Antibody Fv variants against a head decoration protein

The target is a head decoration protein from Pseudomonadota: MIVKEQTHAGEFMVSEANGSRSREQITIAYSKDLPPGTVLGKVNETGKYRQLDPAATDGSETPGGVLYDWSDASAGDRKAVAIVRDAEVVRASLAFADGMSQDDKNAALDALAERGVVSR

The starting Fv (chains H: and L:, each numbered sequentially; target residues take no prefix): VH: QVQLVQSGAEVKKPGSSVKVSCKASGGSINNHYISWVRQAPGQGLEYLGYIIVAGGAARYNQKFKGRVTITADKSTSTAYMELSSLRSEDTAVYYCARILSYVGPKNDKSYWGQGTMVTVSS VL: DVVMTQSPLSLPVTLGQPASISCRSSQSLLDSQGYTWLYWFQQRPGQSPRRLIYKASNRDSGVPDRFSGSGSGTDFTLKISRVEAEDVGVYYCMQDLKFPYTFGQGTKLEIK

Backbone model:
């Protein structure tokens, strides 16, 4: 019997800095559940993270990291791990909001690279 | 205008598997989340799972205990749903759809496939 | 799972009169960013479902303005200001805040 599974933690990763320096514990704001590889933005006033929203004006329009594992913040804020620096990721494995334009995706990839999260 | 065109009706025996295809016409699914929903005869709607086509990440309703697999082929703009270990209660119309909303850009467009009847009988 | 409860389950209406369908969720669908993860779908006899309303109150492109959605938290309403013959069918609410996503039981709208 072959059982197919959901996306696993870290499947989007190519490499990361020693000692998990690329990772931080973050808070995902109460919202829909999110898969591994979700590109996240940080809300400036609260310091909480949510799925990147290029139309936002609260800071979450700019990438702040990439979600490491499944996060279920659908019943309230949830602690999670994000890749925030010094890592390489598989571009095709990153998750963006449905229908996000290629221009906005490219801008997000450029911004991630400026933080040291490089996609290939 | 995007249309989702599904594969034809299927008659299956208990214990077998079915794989339903869902191909985009007039556009692409590669930027979208594709949902699978079923409807037993005379019954309501039941959510099976979804796929984020770009990265291939999929999520499945645990009610199906690993019997559901959702995949996509970006080169053909086609999503697939496979249901294994079929039972008579799996008799239903199976729909693919782009129906979820999200943060960010306005998402005032949605579309459903025409449905695929799967009949499970001995 | 989030339970979605519709009322009424059967709704006979007179042509040209208003109709109102209620949906209640077992938990709030309003998130910390102000999004309300509630939808309305219409299924005409013999057809695939069609999304009418997303995020509680926003009409899909091409949906007539006689349809409106409202509500917050756990209590939601779909209104049809003047029922037309083409509105016959089953209406479903759905939530996509918490997986697995769930539908209400459906409300069958009929012309009496």
């Amino acid at each position: 019997m072959i059982v197919k599974e959901q996306t696993h933690a870290g499947e989007f990763m190519v490499s990361e800095a020693n000692g998990s320096r690329s990772r931080e514990q973050i808070t995902i704001a109460y919202s829909k559940d999110l898969p591994p590889g979700t590109v996240l933005g940080k809300v400036n006033e609260t310091g909480k993270y949510r799925q990147l929203d290029p139309a936002a004006t609260d800071g979450s329009e700019t990438p702040g990291g990439v979600l490491y594992d499944w996060s279920d913040a659908s019943a309230g804020d949830r602690k999670a791990v994000a890749i925030v620096r010094d890592a390489e990721v598989v571009r095709a494995s990153l998750a963006f909001a449905d229908g996000m334009s290629q221009d906005d995706k490219n801008a997000a990839l450029d911004a991630l690279a400026e933080r040291g999260v490089v996609s290939r | 205008q995007v249309q989702l065109v599904q594969s034809g009706a299927e008659v299956k025996k208990p214990g077998s598997s079915v794989k339903v295809s869902c191909k985009a016409s007039g556009g692409s699914i590669n930027n979208h989340y594709i949902s699978w929903v079923r409807q037993a005869p005379g019954q309501g709607l039941e959510y099976l799972g979804y796929i984020i086509v770009a990265g291939g990440a999929a999520r499945y309703n645990q009610k199906f205990k690993g019997r559901v697999t959702i995949t996509a082929d970006k080169s053909t703009s086609t999503a697939y749903m496979e249901l294994s270990s079929l039972r008579s209660e799996d008799t239903a119309v199976y729909y693919c759809a782009r129906i979820l909303s999200y943060v960010g850009p306005k998402n005032d467009k949605s579309y459903w496939g025409q449905g695929t009847m799967v009949t499970v009988s001995s | 799972d989030v339970v979605m409860t519709q009322s009424p389950l059967s709704l006979p209406v007179t042509l040209g009169q208003p109709a109102s369908i209620s949906c209640r969720s077992s938990q709030s669908l309003l998130d910390s960013q102000g999004y309300t993860w509630l939808y309305w779908f219409q299924q005409r006899p013999g057809q695939s479902p069609r999304r009418l309303i997303y995020k509680a109150s926003n009409r899909d492109s091409g949906v007539p303005d006689r349809f409106s959605g409202s509500g917050s938290g756990t209590d939601f309403t779909l209104k049809i200001s003047r029922v037309e013959a083409e509105d016959v069918g089953v209406y479903y609410c759905m939530q996509d805040l918490k997986f697995p996503y769930t539908f209400g039981q459906g409300t069958k709208l009929e012309i009496k």

Every structure and outcome here comes from computation, not from measurement at the bench.

1. H:V103P, in CDR-H3, is about level with the start by the score. Valine rests against target Q51 and D53, whereas proline only grazes these and R50. Meanwhile H:A57 and H:A58 pick up contacts with target T7, which may offset the looser fit. The start remains the current lead.

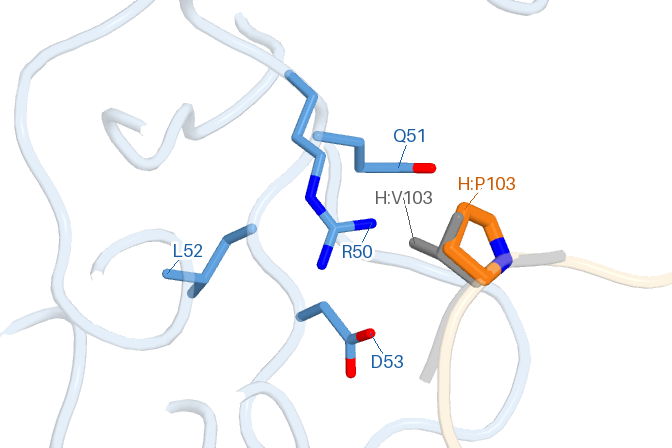
H:V103P beside target R50, Q51 and D53, with the old side chain in gray, the new one in orange and target residues in blue. In every panel, a dashed line is a polar contact in that particular model; a bond that most other predictions lack is treated as absent in the text.

2. L:D31Y, in CDR-L1, is far inferior by the score and is dropped. The aspartate sits against target S31, within a stretch of loop that hydrogen-bonds to target Y30. With tyrosine there is no reliable model of the complex, so I can only infer that a large ring crowds this close approach or that the charge matters.

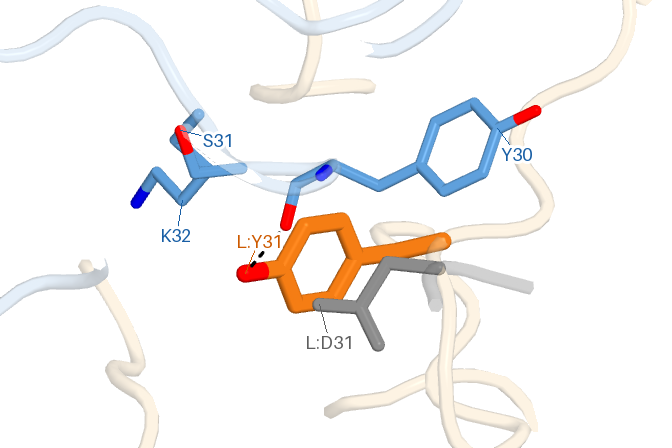
L:D31Y with target Y30, S31 and K32.

3. L:D31F also scores as far inferior to the current lead. Again, a complex with aspartate against target S31 gives way to one that cannot be placed with confidence. Phenylalanine is tyrosine without the hydroxyl, so the likely trouble is something both replacements share: aromatic bulk or loss of the carboxylate. L:D31 stays.

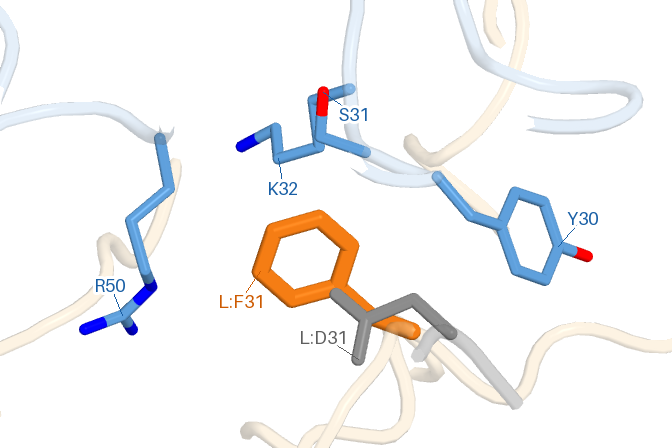
L:D31F near target Y30, S31, K32 and R50.

4. H:A54Y, in CDR-H2, leaves the score essentially unchanged. Alanine hardly reaches target A92, while tyrosine lies against F96 and K105. Contacts with target A97 and T7 appear elsewhere, but L:Y35 loses its hydrogen bond to target D53. There seems to be room for a ring here without any net benefit, and the replacement is not kept.

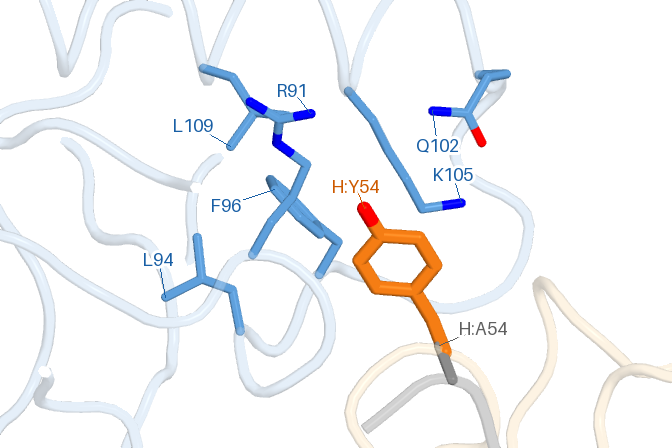
H:A54Y among target L94, F96 and K105.

5. H:G55N, in CDR-H2, is superior by the score and becomes the current lead. Glycine only brushes target A92 and S93. Asparagine settles against S93 and hydrogen-bonds to its backbone, a natural job for a short amide. Nearby, H:Y50 gains a hydrogen bond to target D33, H:R59 packs against that same residue, and H:A57 meets target T7. The new anchor plausibly helps seat the whole loop.

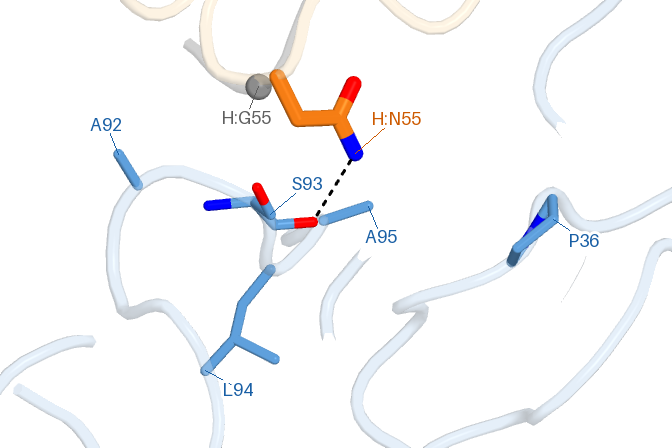
H:G55N beside target P36, A92 and S93.

6. The CDR-H3 pair H:Y102I/H:N107D is inferior by the score and is set aside. In the current lead H:Y102 leans on target K32, whereas isoleucine contacts A97 and D98. H:N107 has no steady partner, and aspartate there puts a negative charge close to target D98. L:Y101 gains a hydrogen bond to target K32, but H:Y33 loses its bond to the F96 backbone, and packing at target T7 and Q51 is lost. Charge repulsion is a reasonable suspect, though neither replacement is tested alone.

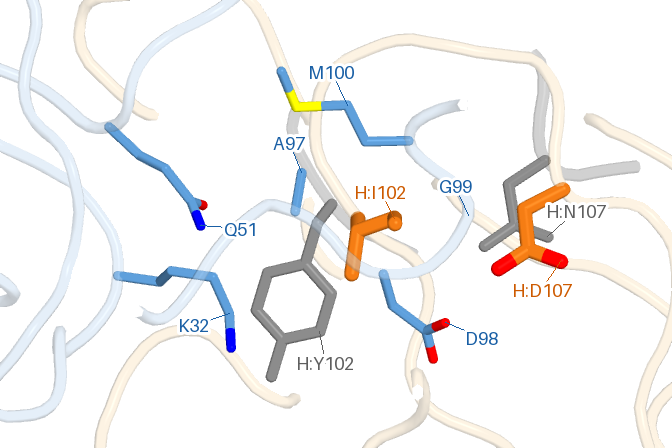
H:Y102I/H:N107D with target K32, A97 and D98.

7. By the score, L:L97H/L:Y101W in CDR-L3 is far inferior. The leucine nestles among target Y30, S31, K32 and S74, and the tyrosine hydrogen-bonds to target D33. The variant yields no trustworthy arrangement from which to read new contacts. Histidine is more polar than leucine, and tryptophan is bulkier than tyrosine and lacks its hydroxyl, so either could be responsible. Neither is kept.

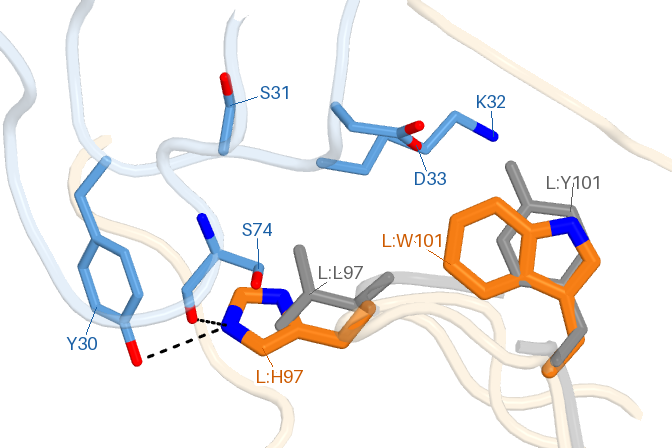
L:L97H/L:Y101W near target Y30, K32, D33 and S74.

8. H:H32Y/L:Q33G, in CDR-H1 and CDR-L1, scores as superior, and both replacements enter the current lead. Histidine touches and hydrogen-bonds to target D98, while tyrosine keeps only the packing. On the light chain, glutamine rests on target R50, which glycine scarcely reaches. These contacts do not explain the gain, and it cannot be assigned to either replacement.

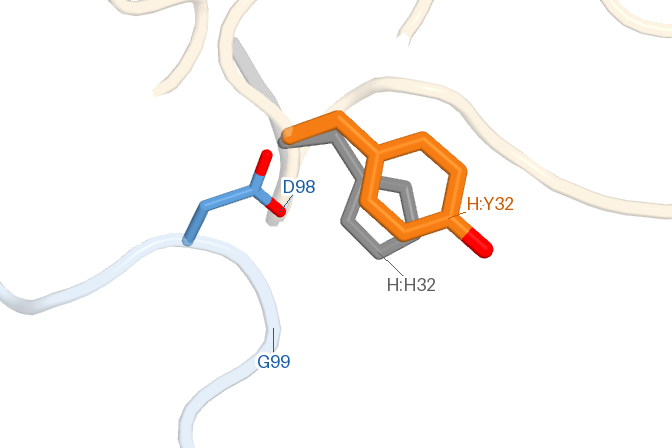
H:H32Y beside target D98 and G99.

9. H:R59Y, in CDR-H2, comes out inferior by the score. Arginine forms a salt bridge with target D33 and lies against D33 and W70. Tyrosine keeps W70, adds packing with target T7 and P35, and hydrogen-bonds to T7. Elsewhere H:Y60 meets target E5 and L:K98 pairs with target D72, while H:N31 loses a bond to the M100 backbone. The salt bridge to D33 appears to be worth more than the additions, and arginine stays.

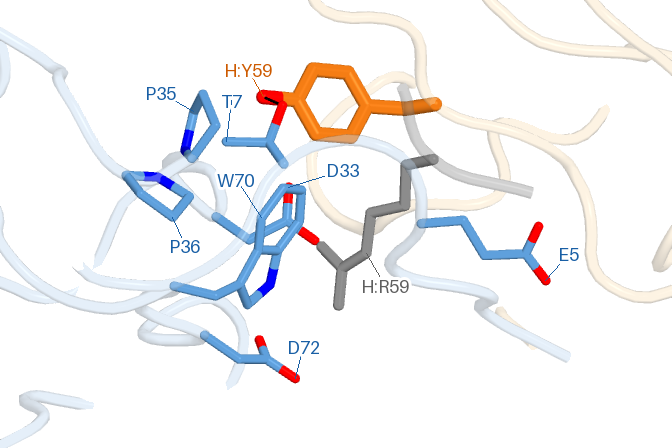
H:R59Y among target T7, D33, P35 and W70.

10. H:N31D, in CDR-H1, is roughly tied with the current lead. Asparagine sits against target G99 and makes hydrogen bonds to K105 and to the backbone at G99 and M100. Aspartate exchanges all this for a salt bridge with K105, and H:Y32 comes away from target D98. The trade looks even, and H:N31 is retained.

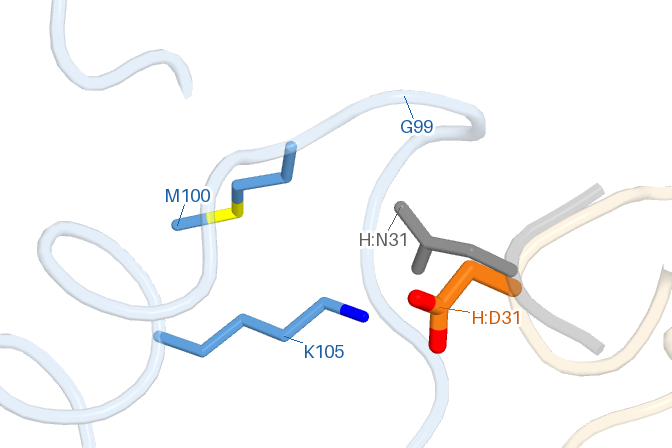
H:N31D with target G99, M100 and K105.

11. L:K98N, in CDR-L3, makes no real difference to the score. Both side chains contact target S74, and asparagine adds a hydrogen bond to it. Such a bond may earn little if it merely replaces bonds to water. The current lead keeps its lysine.

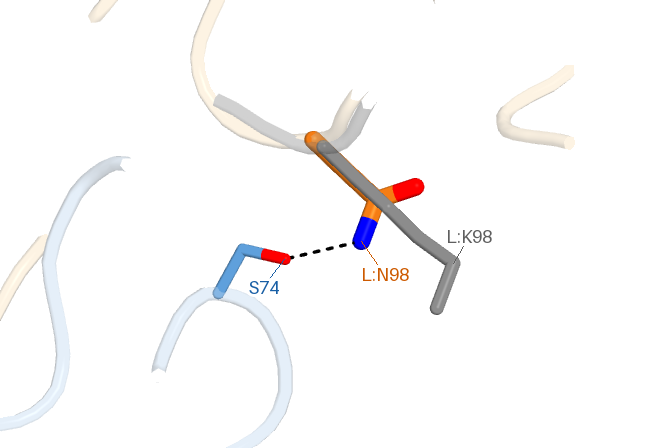
L:K98N next to target S74.

12. H:A57R/H:G104N, spanning CDR-H2 and CDR-H3, is inferior by the score and is not carried forward. Arginine preserves alanine's contact with target T7, reaches S93 and hydrogen-bonds to the backbone of P36 and S93. However, the bond from the H:G104 backbone to target D53 disappears, and asparagine finds no lasting partner. H:Y32 also shifts from target D98 to G99, and H:N31 loses its bond to M100. The loop may need glycine's flexibility, but the pair leaves that unproven.

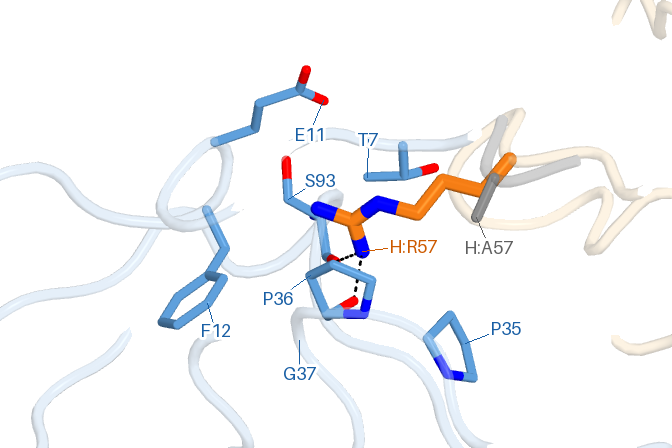
H:A57R near target T7, P36 and S93.

13. H:P105V, in CDR-H3, is superior by the score and takes over as the current lead. Proline merely skims target P54 and M100, whereas valine fits against G99 and M100. In CDR-H2, H:N55 gains a hydrogen bond to the target P36 backbone and the H:A57 backbone gains one to T7, although H:N31 gives up its bonds to G99 and M100. Better nonpolar packing, release of proline's backbone constraint, or both could account for the gain.

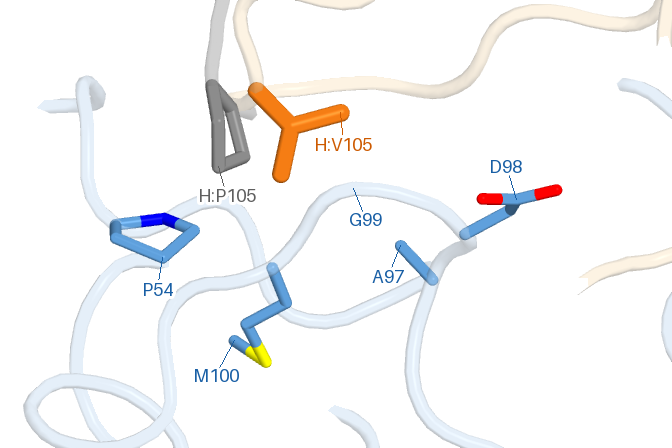
H:P105V with target P54, G99 and M100.

14. The score rates H:Y33M/H:V103L, in CDR-H1 and CDR-H3, as inferior, so the current lead stands. Methionine keeps the main-chain bond to target D98 but loses tyrosine's packing there and its hydrogen bond to the F96 backbone. Valine touches target Q51 and D53, leucine only Q51. H:Y102 moves from target D98 to Q51, H:Y32 also leaves D98, and H:G104 loses its bond to D53. The hold on both aspartates seems to loosen, though the share due to each replacement is unknown.

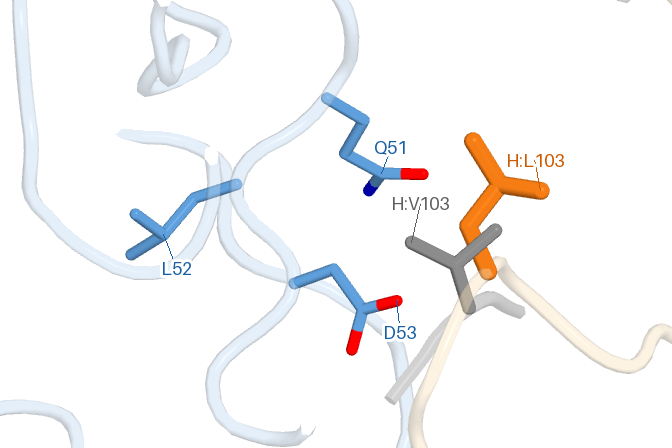
H:V103L beside target Q51, L52 and D53.

15. H:V103P, now made on the current lead, is superior by the score and is kept. Proline sits against target Q51 and D53 as valine does, and further packing appears between H:Y33 and target F96, H:R98 and target D98, and L:D31 and target Y30. In variant 1 the same replacement makes only glancing contact and is neutral, so its value seems to depend on the background. Perhaps CDR-H3 accommodates this proline better once H:P105 is gone, but other positions have changed too.

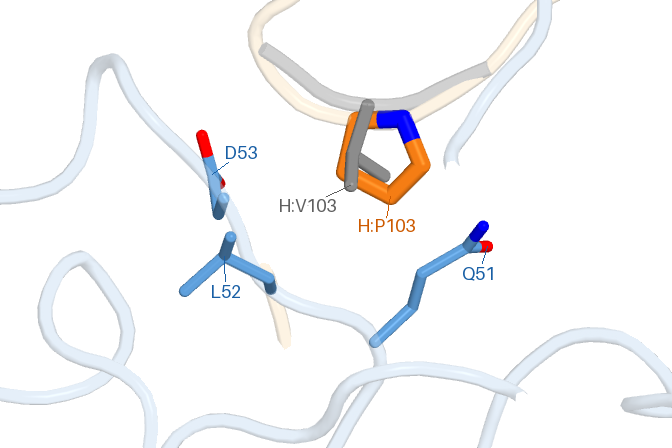
H:V103P with target Q51, L52 and D53.

Variant 15 is the best overall and is far superior to the start by the score, with a confidently predicted interface. It carries H:H32Y/H:G55N/H:V103P/H:P105V/L:Q33G.

Its sequence is: VH: QVQLVQSGAEVKKPGSSVKVSCKASGGSINNYYISWVRQAPGQGLEYLGYIIVANGAARYNQKFKGRVTITADKSTSTAYMELSSLRSEDTAVYYCARILSYPGVKNDKSYWGQGTMVTVSS VL: DVVMTQSPLSLPVTLGQPASISCRSSQSLLDSGGYTWLYWFQQRPGQSPRRLIYKASNRDSGVPDRFSGSGSGTDFTLKISRVEAEDVGVYYCMQDLKFPYTFGQGTKLEIK

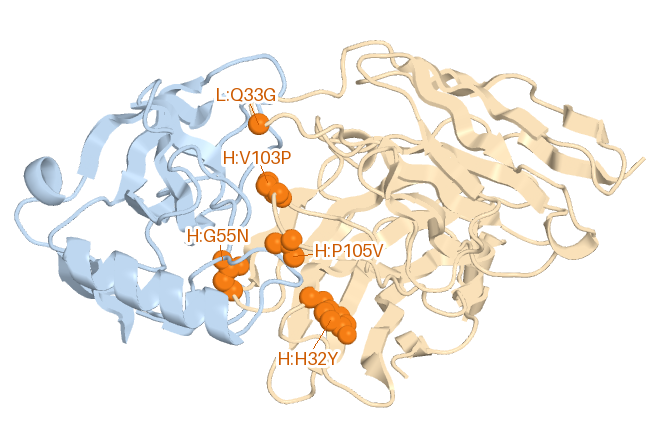
The final complex, with the target in pale blue, the binder in pale orange and side chains that differ from the start as orange spheres.

The predictions favor a binder that answers this target's charged loop residues and packs closely around them. Target D98 takes a salt bridge from H:R98 and is flanked by the rings of H:Y32, H:Y33 and H:Y102. Target D33 pairs with H:R59 and hydrogen-bonds to H:Y50 and H:Y101. Target K32 pairs with L:D96, with nonpolar support from L:W37 and L:L97.

Around those anchors, the models prefer compact side chains. These include an amide at H:55 to bond with the target backbone, a small branched hydrophobe at H:105 near target G99, and aspartate at L:31, where CDR-L1 runs along target Y30 and S31. At target D53 they favor glycine at H:104 and, in the final background, proline at H:103.

The predictions argue against aromatic rings at L:31 and against trading the H:R59 salt bridge for tyrosine packing. With less certainty, because the evidence comes from paired replacements, they also discourage negative charge near target D98 and disturbing H:Y33, H:G104, L:L97 or L:Y101. Extra contacts alone, as at H:54 or L:98, need not improve predicted binding.